# Substitutions in a nanobody designed against a Bacteroidota cupin domain-containing protein

Target, a cupin domain-containing protein from Bacteroidota: MTRFALLTATLAVGVGLPSFAQTIPTASPVAKTTPAPGVVFPKGDRAPAQNFTGEVYVYLLVKDDPAFNCVSGNVTFAPGARSNWHTHAAGQILMVTEGLGYYQEKGQPIRLLRKGDVVKALPGVEHWHGASPKQGMTHISLNVNTEKGIVTWGRPVTDQEYNSYK

Starting nanobody, numbered sequentially along the chain: QVQLVESGGGSVQPGESLRLSCQASGRIPRLYTMAWYRQAPGKQRELVARIASDGSPVYGDSAWGRFTISRDNTRNTVYLQMTSLNVEDTAVYYCNGRRWAEGYPLDLENYWGRGTQVTVSS

Computed backbone of the complex, before any changes:
Amino acid sequence: MTRFALLTATLAVGVGLPSFAQTIPTASPVAKTTPAPGVVFPKGDRAPAQNFTGEVYVYLLVKDDPAFNCVSGNVTFAPGARSNWHTHAAGQILMVTEGLGYYQEKGQPIRLLRKGDVVKALPGVEHWHGASPKQGMTHISLNVNTEKGIVTWGRPVTDQEYNSYK
Amino acid sequence: QVQLVESGGGSVQPGESLRLSCQASGRIPRLYTMAWYRQAPGKQRELVARIASDGSPVYGDSAWGRFTISRDNTRNTVYLQMTSLNVEDTAVYYCNGRRWAEGYPLDLENYWGRGTQVTVSS
């Protein structure tokens, strides 16, 4: 007998979790659950170099999960590192958790990314992302509707393109 | 290269059963999951059931209580046993297989069969 053991986290959630927040007295101790500054998820292993320039690390957070139909990872770029140009058939969401990054869609100027920024790369839009020249960047990636495919890789981002930020 | 070939589709009356098969062939990569999707006319493709290489299944809403997915890893074959069929089950049923891509750990490759038609009508 095979069982998928993930059961419903009870809908204590639906009304429960916020309800608990509504009844909390003054100042709960939260010290042990507070993450260290700048460290949210593990850095993981060096990504294979064929689709990246410089050092890039990936830690898988959510495998392609039938219930959620997504893949998510923690991606860390060393200073100067970046992806190749690429597209996502079902789009991609990036959530920057640390550092200073670059994001560029084809035909658009480089956009600066800071901790707390969220990027929605729409389906089929060619783009790249990475760290700034002097400061690394870490983001969570989220790809949904994974049956449509996740990524199609293009060419490396040239130094000229990378250095075009004003 | 992975090829997925579905069989077992056909026309049945409401209340009857069908068993679909899908065999993976060619140069067989490790497929960490296999699945059945379906697409009815005018509707979006939807997950029917998915099964990991260890045999753990997950069912979509459409399969609730009536369908069973199973997998034979030695034959690289996935099955969908469908019982108590009704007219809303009329669709093209597609086999899907997935493996992790080698070039980026957050990427996967999808393989799709051509589909097999299931028609439920009185």
């Amino acid at each position: 007998m095979t069982r998928f053991a993930l059961l419903t986290a009870t809908l204590a959630v639906g009304v429960g979790l916020p309800s608990f927040a509504q009844t909390i007295p003054t100042a709960s101790p939260v010290a042990k659950t507070t993450p260290a500054p700048g460290v949210v998820f593990p850095k993981g292993d060096r990504a294979p170099a064929q689709n990246f320039t410089g050092e890039v690390y990936v830690y898988l957070l959510v495998k392609d999960d039938p219930a959620f139909n997504c893949v998510s990872g923690n991606v860390t770029f060393a200073p100067g590192a970046r992806s190749n140009w690429h597209t996502h058939a079902a789009g991609q969401i990036l959530m920057v958790t640390e550092g200073l990054g670059y994001y560029q869609e084809k035909g658009q100027p480089i956009r600066l990314l800071r901790k707390g920024d969220v990027v929605k790369a729409l389906p089929g839009v060619e783009h790249w992302h990475g760290a700034s020249p002097k400061q690394g960047m870490t983001h969570i990636s989220l790809n949904v509707n994974t049956e449509k495919g996740i990524v199609t890789w293009g060419r490396p981002v040239t130094d000229q393109e990378y250095n075009s930020y004003k | 290269q992975v090829q997925l070939v579905e069989s077992g589709g056909g026309s049945v009356q409401p209340g009857e059963s069908l068993r679909l098969s899908c065999q993976a062939s060619g140069r067989i990569p490790r497929l960490y999951t296999m699945a059945w999707y379906r697409q009815a006319p005018g509707k979006q493709r939807e997950l029917v059931a998915r099964i990991a290489s260890d045999g753990s299944p997950v069912y979509g809403d459409s399969a609730w209580g009536r369908f069973t997915i199973s997998r034979d890893n030695t034959r690289n074959t996935v099955y969908l046993q469908m019982t108590s069929l009704n007219v809303e089950d009329t669709a093209v049923y597609y086999c899907n297989g997935r493996r992790w891509a080698e070039g980026y750990p957050l990427d996967l490759e999808n393989y799709w069969g051509r589909g097999t038609q299931v028609t439920v009508s009185s």

All structures and effects on binding were predicted by computation, and none was measured experimentally.

## Candidate 1: tryptophan in place of Arg98

The binder's Arg98, in CDR3, formed a salt bridge with target Asp64, hydrogen-bonded to Thr146 and packed against Glu147. With tryptophan there, predicted affinity was far lower than for the starting design, and no reliable pose emerged. A bulky, neutral ring probably suited these acidic surroundings poorly.

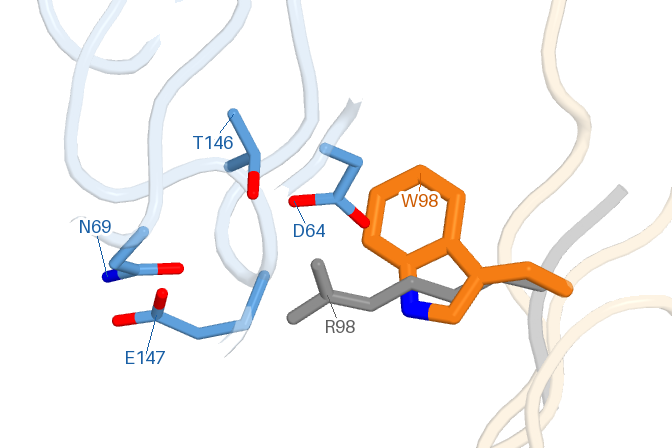
Tryptophan in place of Arg98, overlaid on the earlier pose near target Asp64, Thr146 and Glu147, with the old side chain gray, the new one orange and target residues blue. These views use one predicted model apiece and draw its polar contacts as dashes; the text follows the consensus of the predictions, so the two can differ.

## Candidate 2: threonine in place of Gly103, lysine in place of Tyr104, glycine in place of Asn110

All three substitutions lay in CDR3. Gly103 grazed target Pro48 and Gln50, Tyr104 packed against Phe52 and Trp153, and Asn110 hydrogen-bonded to the backbone of Thr146 and Glu147. Computed binding went down sharply, and the binder's placement was uncertain. Lost aromatic packing or lost hydrogen bonds could each have contributed.

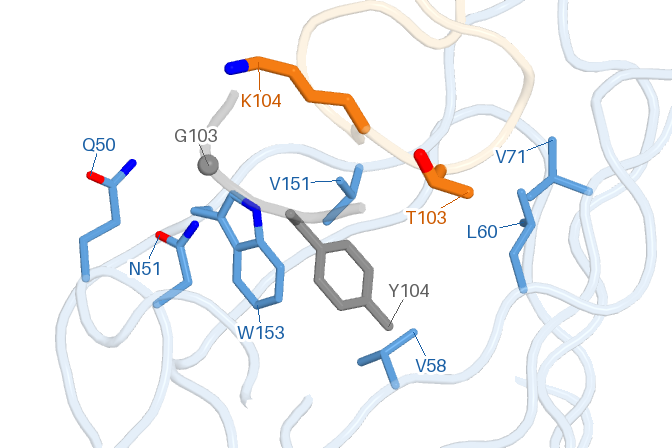
Lys104 and Thr103, overlaid on the earlier pose near target Gln50, Val58 and Trp153.

## Candidate 3: threonine in place of Asp107

Asp107 of CDR3 rested against target Val151. Threonine gave lower predicted affinity and no dependable model of the complex. That contact did not explain the result, since threonine should tolerate a valine neighbor. The aspartate may have helped shape the loop.

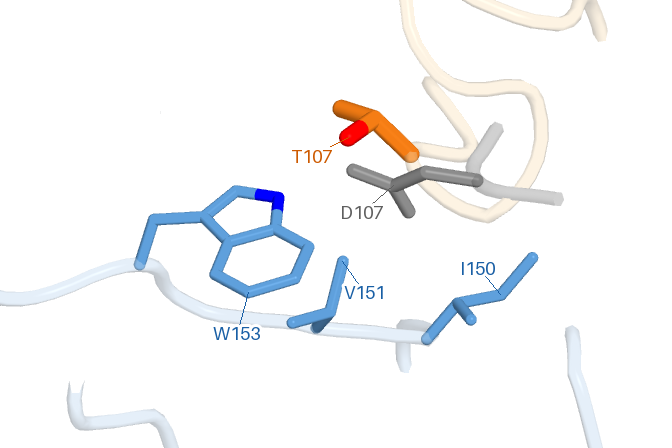
Threonine in place of Asp107, with target Ile150, Val151 and Trp153.

## Candidate 4: serine in place of Arg98, alanine in place of Gly103, phenylalanine in place of Leu106

Within CDR3, Arg98 paired with target Asp64, Gly103 lay at the edge of the interface, and Leu106 sat on the target's strands at Val58, Leu60, Val71 and Gly73. Together, the substitutions brought computed binding down and left the pose unresolved. Removal of the charge and crowding of the strand surface were both plausible causes.

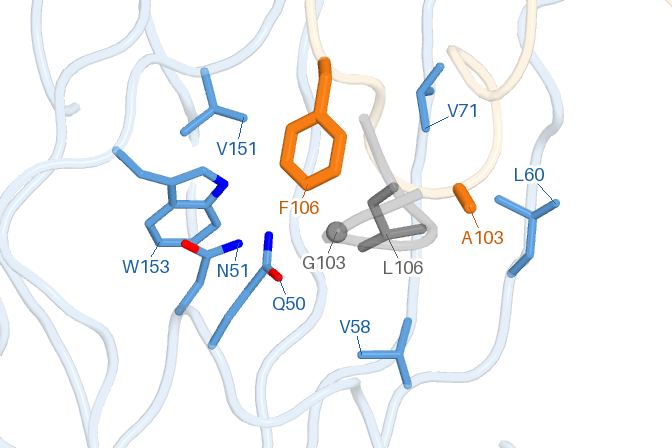
Phe106 and Ala103, overlaid on the earlier pose near target Val58, Leu60, Val71 and Trp153.

## Candidate 5: glutamine in place of Arg98

Glutamine replaced the binder arginine that linked target Asp64 and Thr146. Predicted affinity was much lower, and the complex could not be modelled with confidence. Glutamine can donate hydrogen bonds but is shorter and neutral, so polarity alone appeared insufficient here.

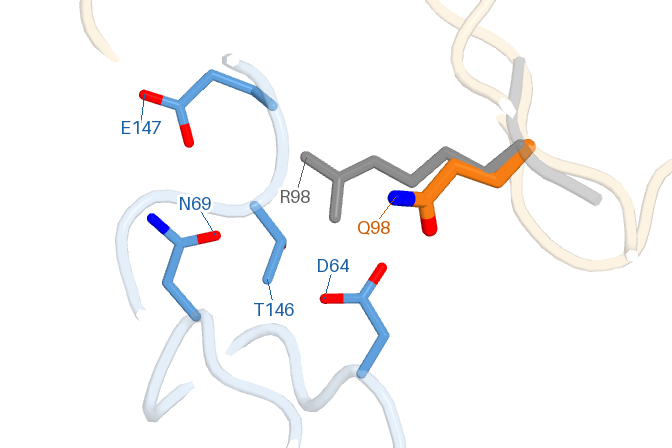
Glutamine in place of Arg98, overlaid on the earlier pose near target Asp64, Thr146 and Glu147.

## Candidate 6: leucine in place of Arg98

Leucine was tried at the same CDR3 position, between target Asp64 and Glu147. Computed binding went down, though less steeply than with tryptophan or glutamine, and no clear pose was found. Leucine might have mimicked arginine's aliphatic stem, but it supplied neither the charge nor the side-chain hydrogen bond.

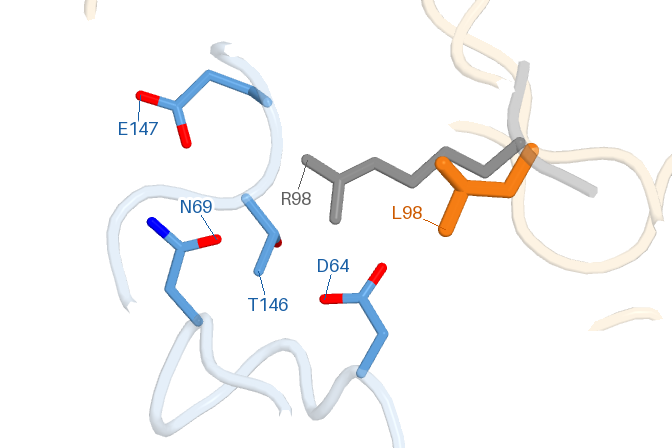
Leucine in place of Arg98, overlaid on the earlier pose near target Asp64, Thr146 and Glu147.

## Candidate 7: histidine in place of Arg50, valine in place of Gly55, valine in place of Leu106

In CDR2, Arg50 formed a salt bridge with target Asp64 and packed on Pro66, while Gly55 had no persistent contact. Leu106 of CDR3 covered the hydrophobic strand surface. Predicted affinity was far lower, with no trustworthy pose. Shorter side chains at binder positions 50 and 106 may have fallen short of their partners, although neither was tested alone.

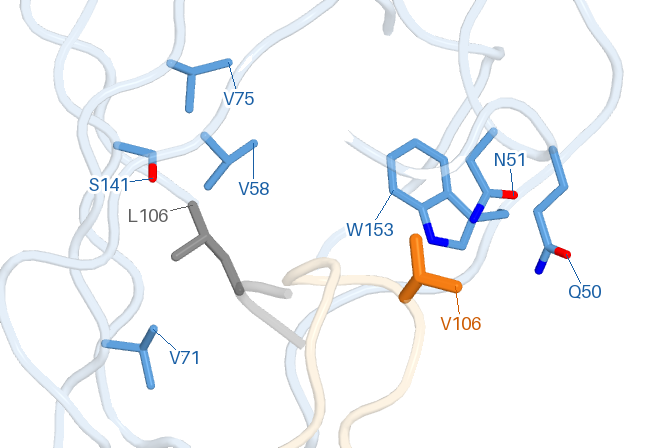
Valine in place of Leu106, overlaid on the earlier pose near target Val58, Val71 and Val75.

## Candidate 8: phenylalanine in place of Tyr32, threonine in place of Tyr104, leucine in place of Asn110

Tyr32 of CDR1 hydrogen-bonded to target Asp64. In CDR3, Tyr104 met Phe52 and Trp153, and Asn110 bonded to the helical backbone at Thr146 and Glu147. Computed binding went down, and the docking was ambiguous. Each substitution removed a hydrogen-bonding group or an aromatic ring, so the cause could not be isolated.

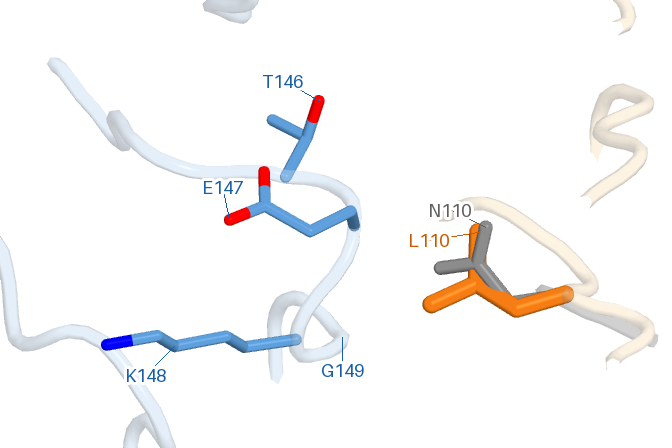
Leucine in place of Asn110, with target Thr146, Glu147 and Lys148.

## Candidate 9: lysine in place of Tyr32, threonine in place of Pro57, phenylalanine in place of Trp100

Tyr32 of CDR1 packed against and hydrogen-bonded to target Asp64, Pro57 of CDR2 made no lasting contact, and Trp100 of CDR3 touched Lys63, Asp64 and Val71. Predicted affinity was higher, and this candidate replaced the starting design as the running best.

Neither Lys32 nor Thr57 held a stable contact, and Phe100 kept only the one with target Lys63. Elsewhere, binder Thr33 gained a hydrogen bond to Asp64, and binder Leu108 reached Val71. Removing bulk may have let these neighbors settle closer, but no single substitution could be credited.

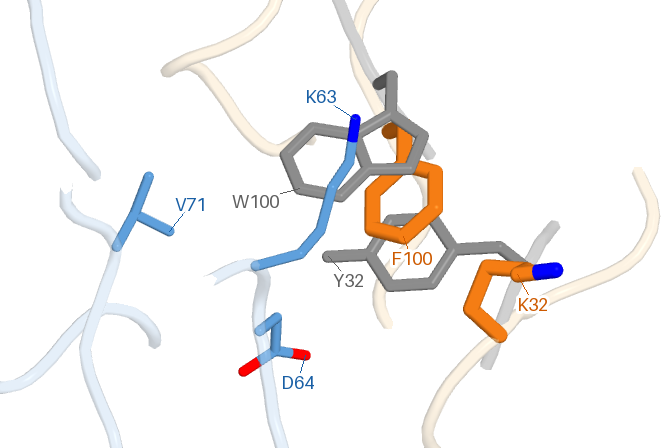
Phe100 and Lys32, with target Lys63, Asp64 and Val71.

## Candidate 10: tyrosine in place of Leu108

Leu108 of CDR3 packed among target Asp64, Val71, Thr146 and Ile150. Tyrosine brought computed binding down relative to candidate 9.

The ring kept those contacts, added Lys63 and hydrogen-bonded to the Asp64 backbone. Binder Lys32 now touched Asp64, and the backbones of binder Pro105 and Asp107 bonded to Lys63, but Arg98 lost its salt bridge to Asp64. The larger ring may have disturbed the arrangement around that aspartate, offsetting the added contacts.

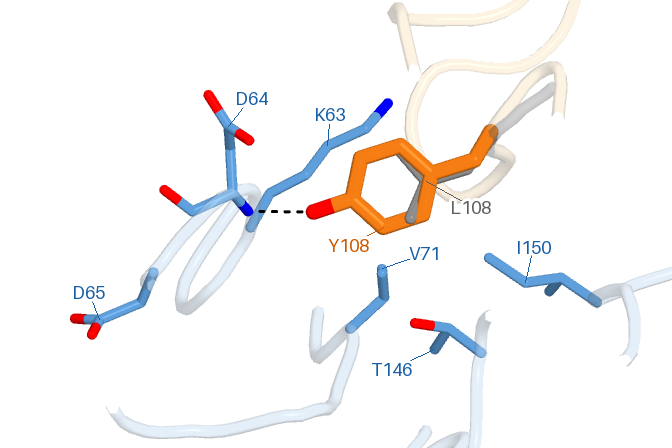
Tyrosine in place of Leu108, with target Lys63, Asp64, Val71 and Ile150.

## Candidate 11: phenylalanine in place of Leu106

This time the CDR3 leucine lying on target Val58, Leu60, Val71 and Gly73 was changed alone. Predicted affinity was far lower than for the running best, and no convincing pose remained. Since phenylalanine is also hydrophobic, the site probably selected for leucine's size and branched shape.

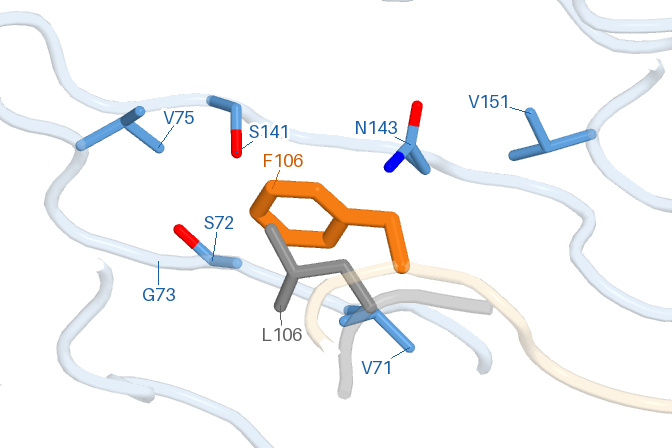
Phenylalanine in place of Leu106, with target Val71, Gly73 and Val75.

## Candidate 12: glycine in place of Ser56, tryptophan in place of Arg98, glutamine in place of Asn110

Ser56 of CDR2 only brushed target Pro66. In CDR3, Arg98 paired with Asp64 and hydrogen-bonded to Asn69 and Thr146, while Asn110 bonded to the Thr146 backbone. Computed binding went down steeply, leaving the orientation in doubt. Tryptophan alone had done similar damage in candidate 1, so it may have sufficed here.

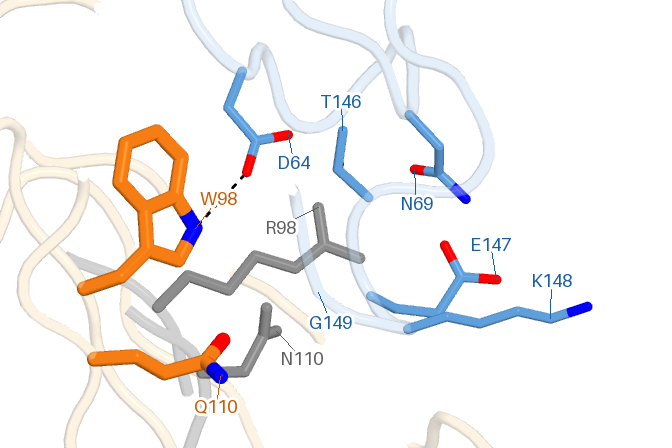
Trp98 and Gln110, with target Asp64, Asn69, Thr146 and Glu147.

## Candidate 13: glutamate in place of Arg98

This substitution reversed the charge of the CDR3 residue contacting target Asp64, Asn69, Thr146 and Glu147. The result was a much lower predicted affinity and an undetermined pose. Repulsion from the neighboring carboxylates probably compounded the loss of arginine's interactions.

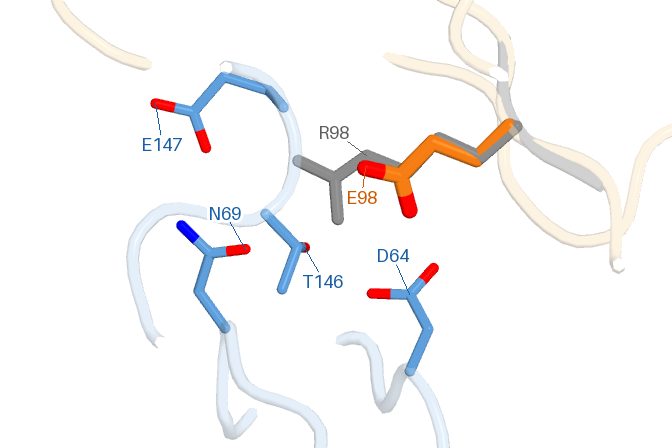
Glutamate in place of Arg98, overlaid on the earlier pose near target Asp64, Asn69 and Glu147.

## Candidate 14: tyrosine in place of Pro105

Pro105 of CDR3 packed on target Val58. With tyrosine, computed binding went down sharply and the binder could not be placed reliably. Proline's rigid ring may have positioned the flanking Tyr104 and Leu106, or tyrosine may simply have been too large.

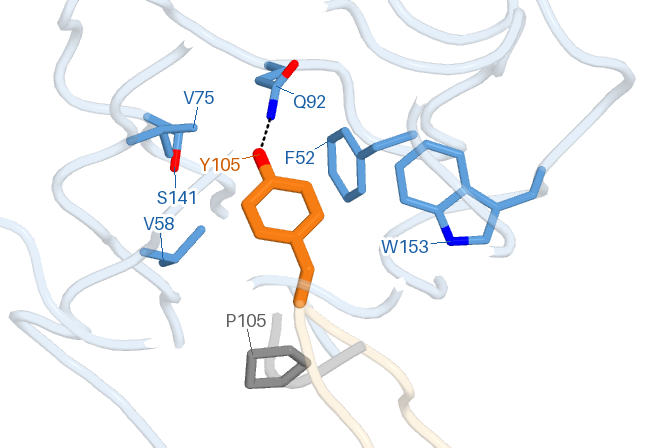
Tyrosine in place of Pro105, with target Phe52, Val58 and Trp153.

## Candidate 15: arginine in place of Ser56

Ser56 of CDR2 made only marginal contact with target Pro66. Arginine gave a higher predicted affinity than candidate 9 and was carried forward into the running best. It formed a salt bridge with target Asp65 and packed on Pro66. Its length and charge apparently recruited an acidic loop residue beyond serine's reach.

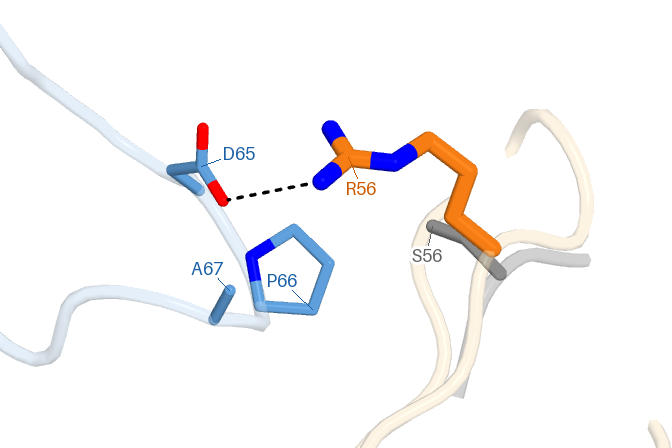
Arginine in place of Ser56, with target Asp65, Pro66 and Ala67.

## Candidate 16: alanine in place of Val58

The binder's own Val58, in CDR2, packed on target Pro66 and Ala67. Computed binding went up with alanine, making this candidate the running best. Ala58 touched the same residues, so the contacts did not explain the gain. A smaller side chain may have fitted more easily against the target loop.

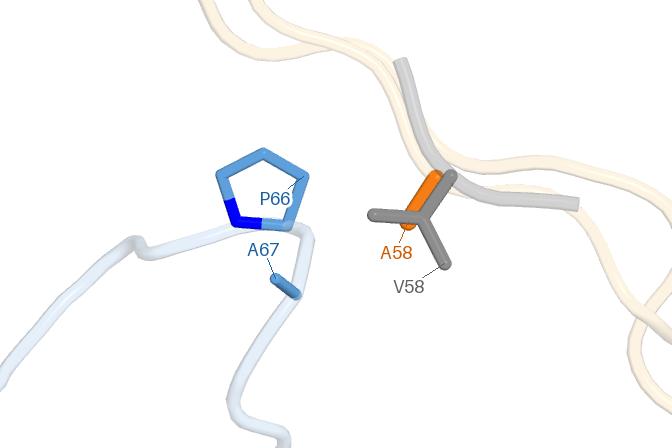
Alanine in place of binder Val58, with target Pro66 and Ala67.

## Candidate 17: proline in place of Ala58, arginine in place of Tyr104, asparagine in place of Pro105

Ala58 of CDR2 lay against target Pro66 and Ala67. In CDR3, Tyr104 packed on Phe52 and Trp153, while Pro105 touched target Val58 and bonded through its backbone to Lys63. Predicted affinity was far lower than for candidate 16, with no well-defined complex. Polar side chains probably suited the hydrophobic patch poorly, and the new proline may have strained CDR2.

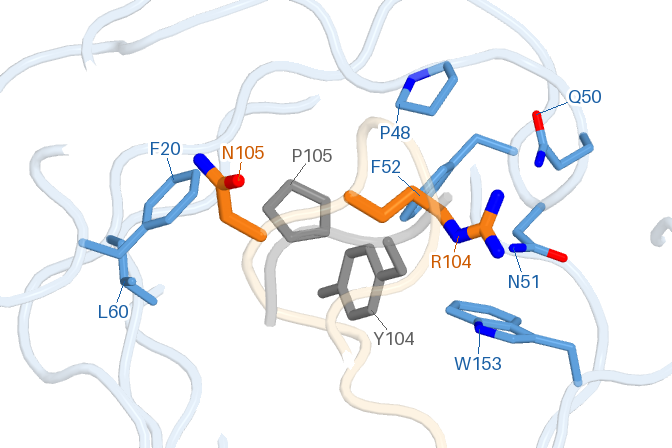
Arg104 and Asn105, with target Gln50, Phe52, Leu60 and Trp153.

## Candidate 18: proline in place of Ala58, tyrosine in place of Phe100, aspartate in place of Leu108

Ala58 of CDR2 contacted target Pro66 and Ala67. In CDR3, Phe100 packed on Lys63 and Asp64, and Leu108 on Lys63, Val71 and Ile150. Computed binding went down by a wide margin, and the pose was unreliable. Burying a carboxylate against Val71 and Ile150 was a plausible cause, though the other substitutions could have contributed.

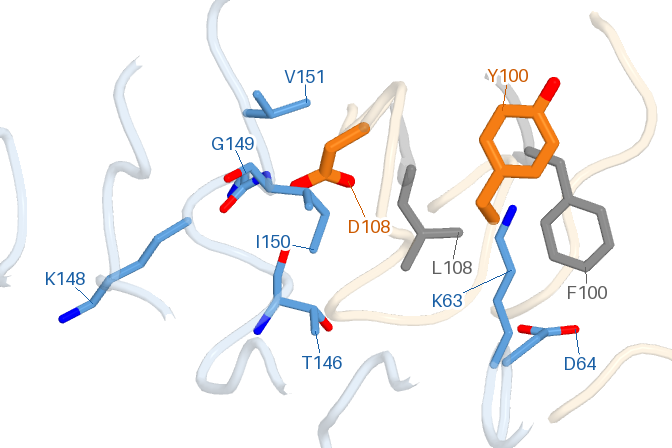
Asp108 and Tyr100, overlaid on the earlier pose near target Lys63, Asp64 and Ile150.

## Final design

Candidate 16 was the best overall, with a confidently modelled interface and far higher predicted affinity than the starting design. It carried Lys32, Thr57 and Phe100 from candidate 9, Arg56 from candidate 15, and Ala58.

Final sequence: QVQLVESGGGSVQPGESLRLSCQASGRIPRLKTMAWYRQAPGKQRELVARIASDGRTAYGDSAWGRFTISRDNTRNTVYLQMTSLNVEDTAVYYCNGRRFAEGYPLDLENYWGRGTQVTVSS

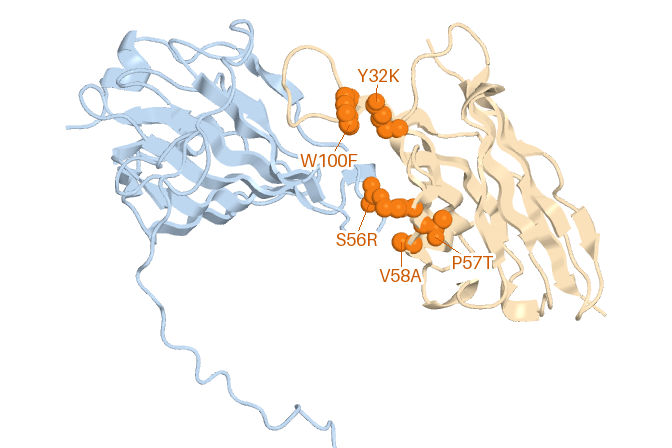
The final complex, with the target pale blue, the binder pale orange and side chains differing from the start shown as orange spheres.

## What the predictions favored

On the target's hydrophobic face, the predictions favored the original CDR3 residues: aromatic Tyr104 against Phe52 and Trp153, compact Pro105 against Val58, and aliphatic Leu106 and Leu108 around Val71. Larger aromatic rings at binder positions 105, 106 and 108 each lowered predicted affinity. Asp107, beside target Val151, was preferred to threonine.

Near the target helix, binder Arg98 hydrogen-bonded to Thr146, Asn110 bonded to that residue's backbone, and framework residues Tyr37 and Trp112 packed on Glu147. Every candidate that replaced Arg98 had lower predicted affinity, suggesting a need for a long, positively charged hydrogen-bond donor. The starting salt bridges from Arg98 and Arg50 to target Asp64 were absent from the final model, however, so those particular pairings may be dispensable. Tyr104 and Asn110 were changed only in combinations, making their individual importance less certain.

The gains in computed binding came along the target loop from Lys63 to Ala67. There the predictions favored binder Arg56 paired with Asp65, a small Ala58 against Pro66 and Ala67, and the combination of Lys32, Thr57 and Phe100, with which Thr33 bonded to Asp64. They argued against neutral or acidic residues at binder position 98, added bulk in the CDR3 core and, more tentatively, charged side chains on the hydrophobic face at positions 104 and 108.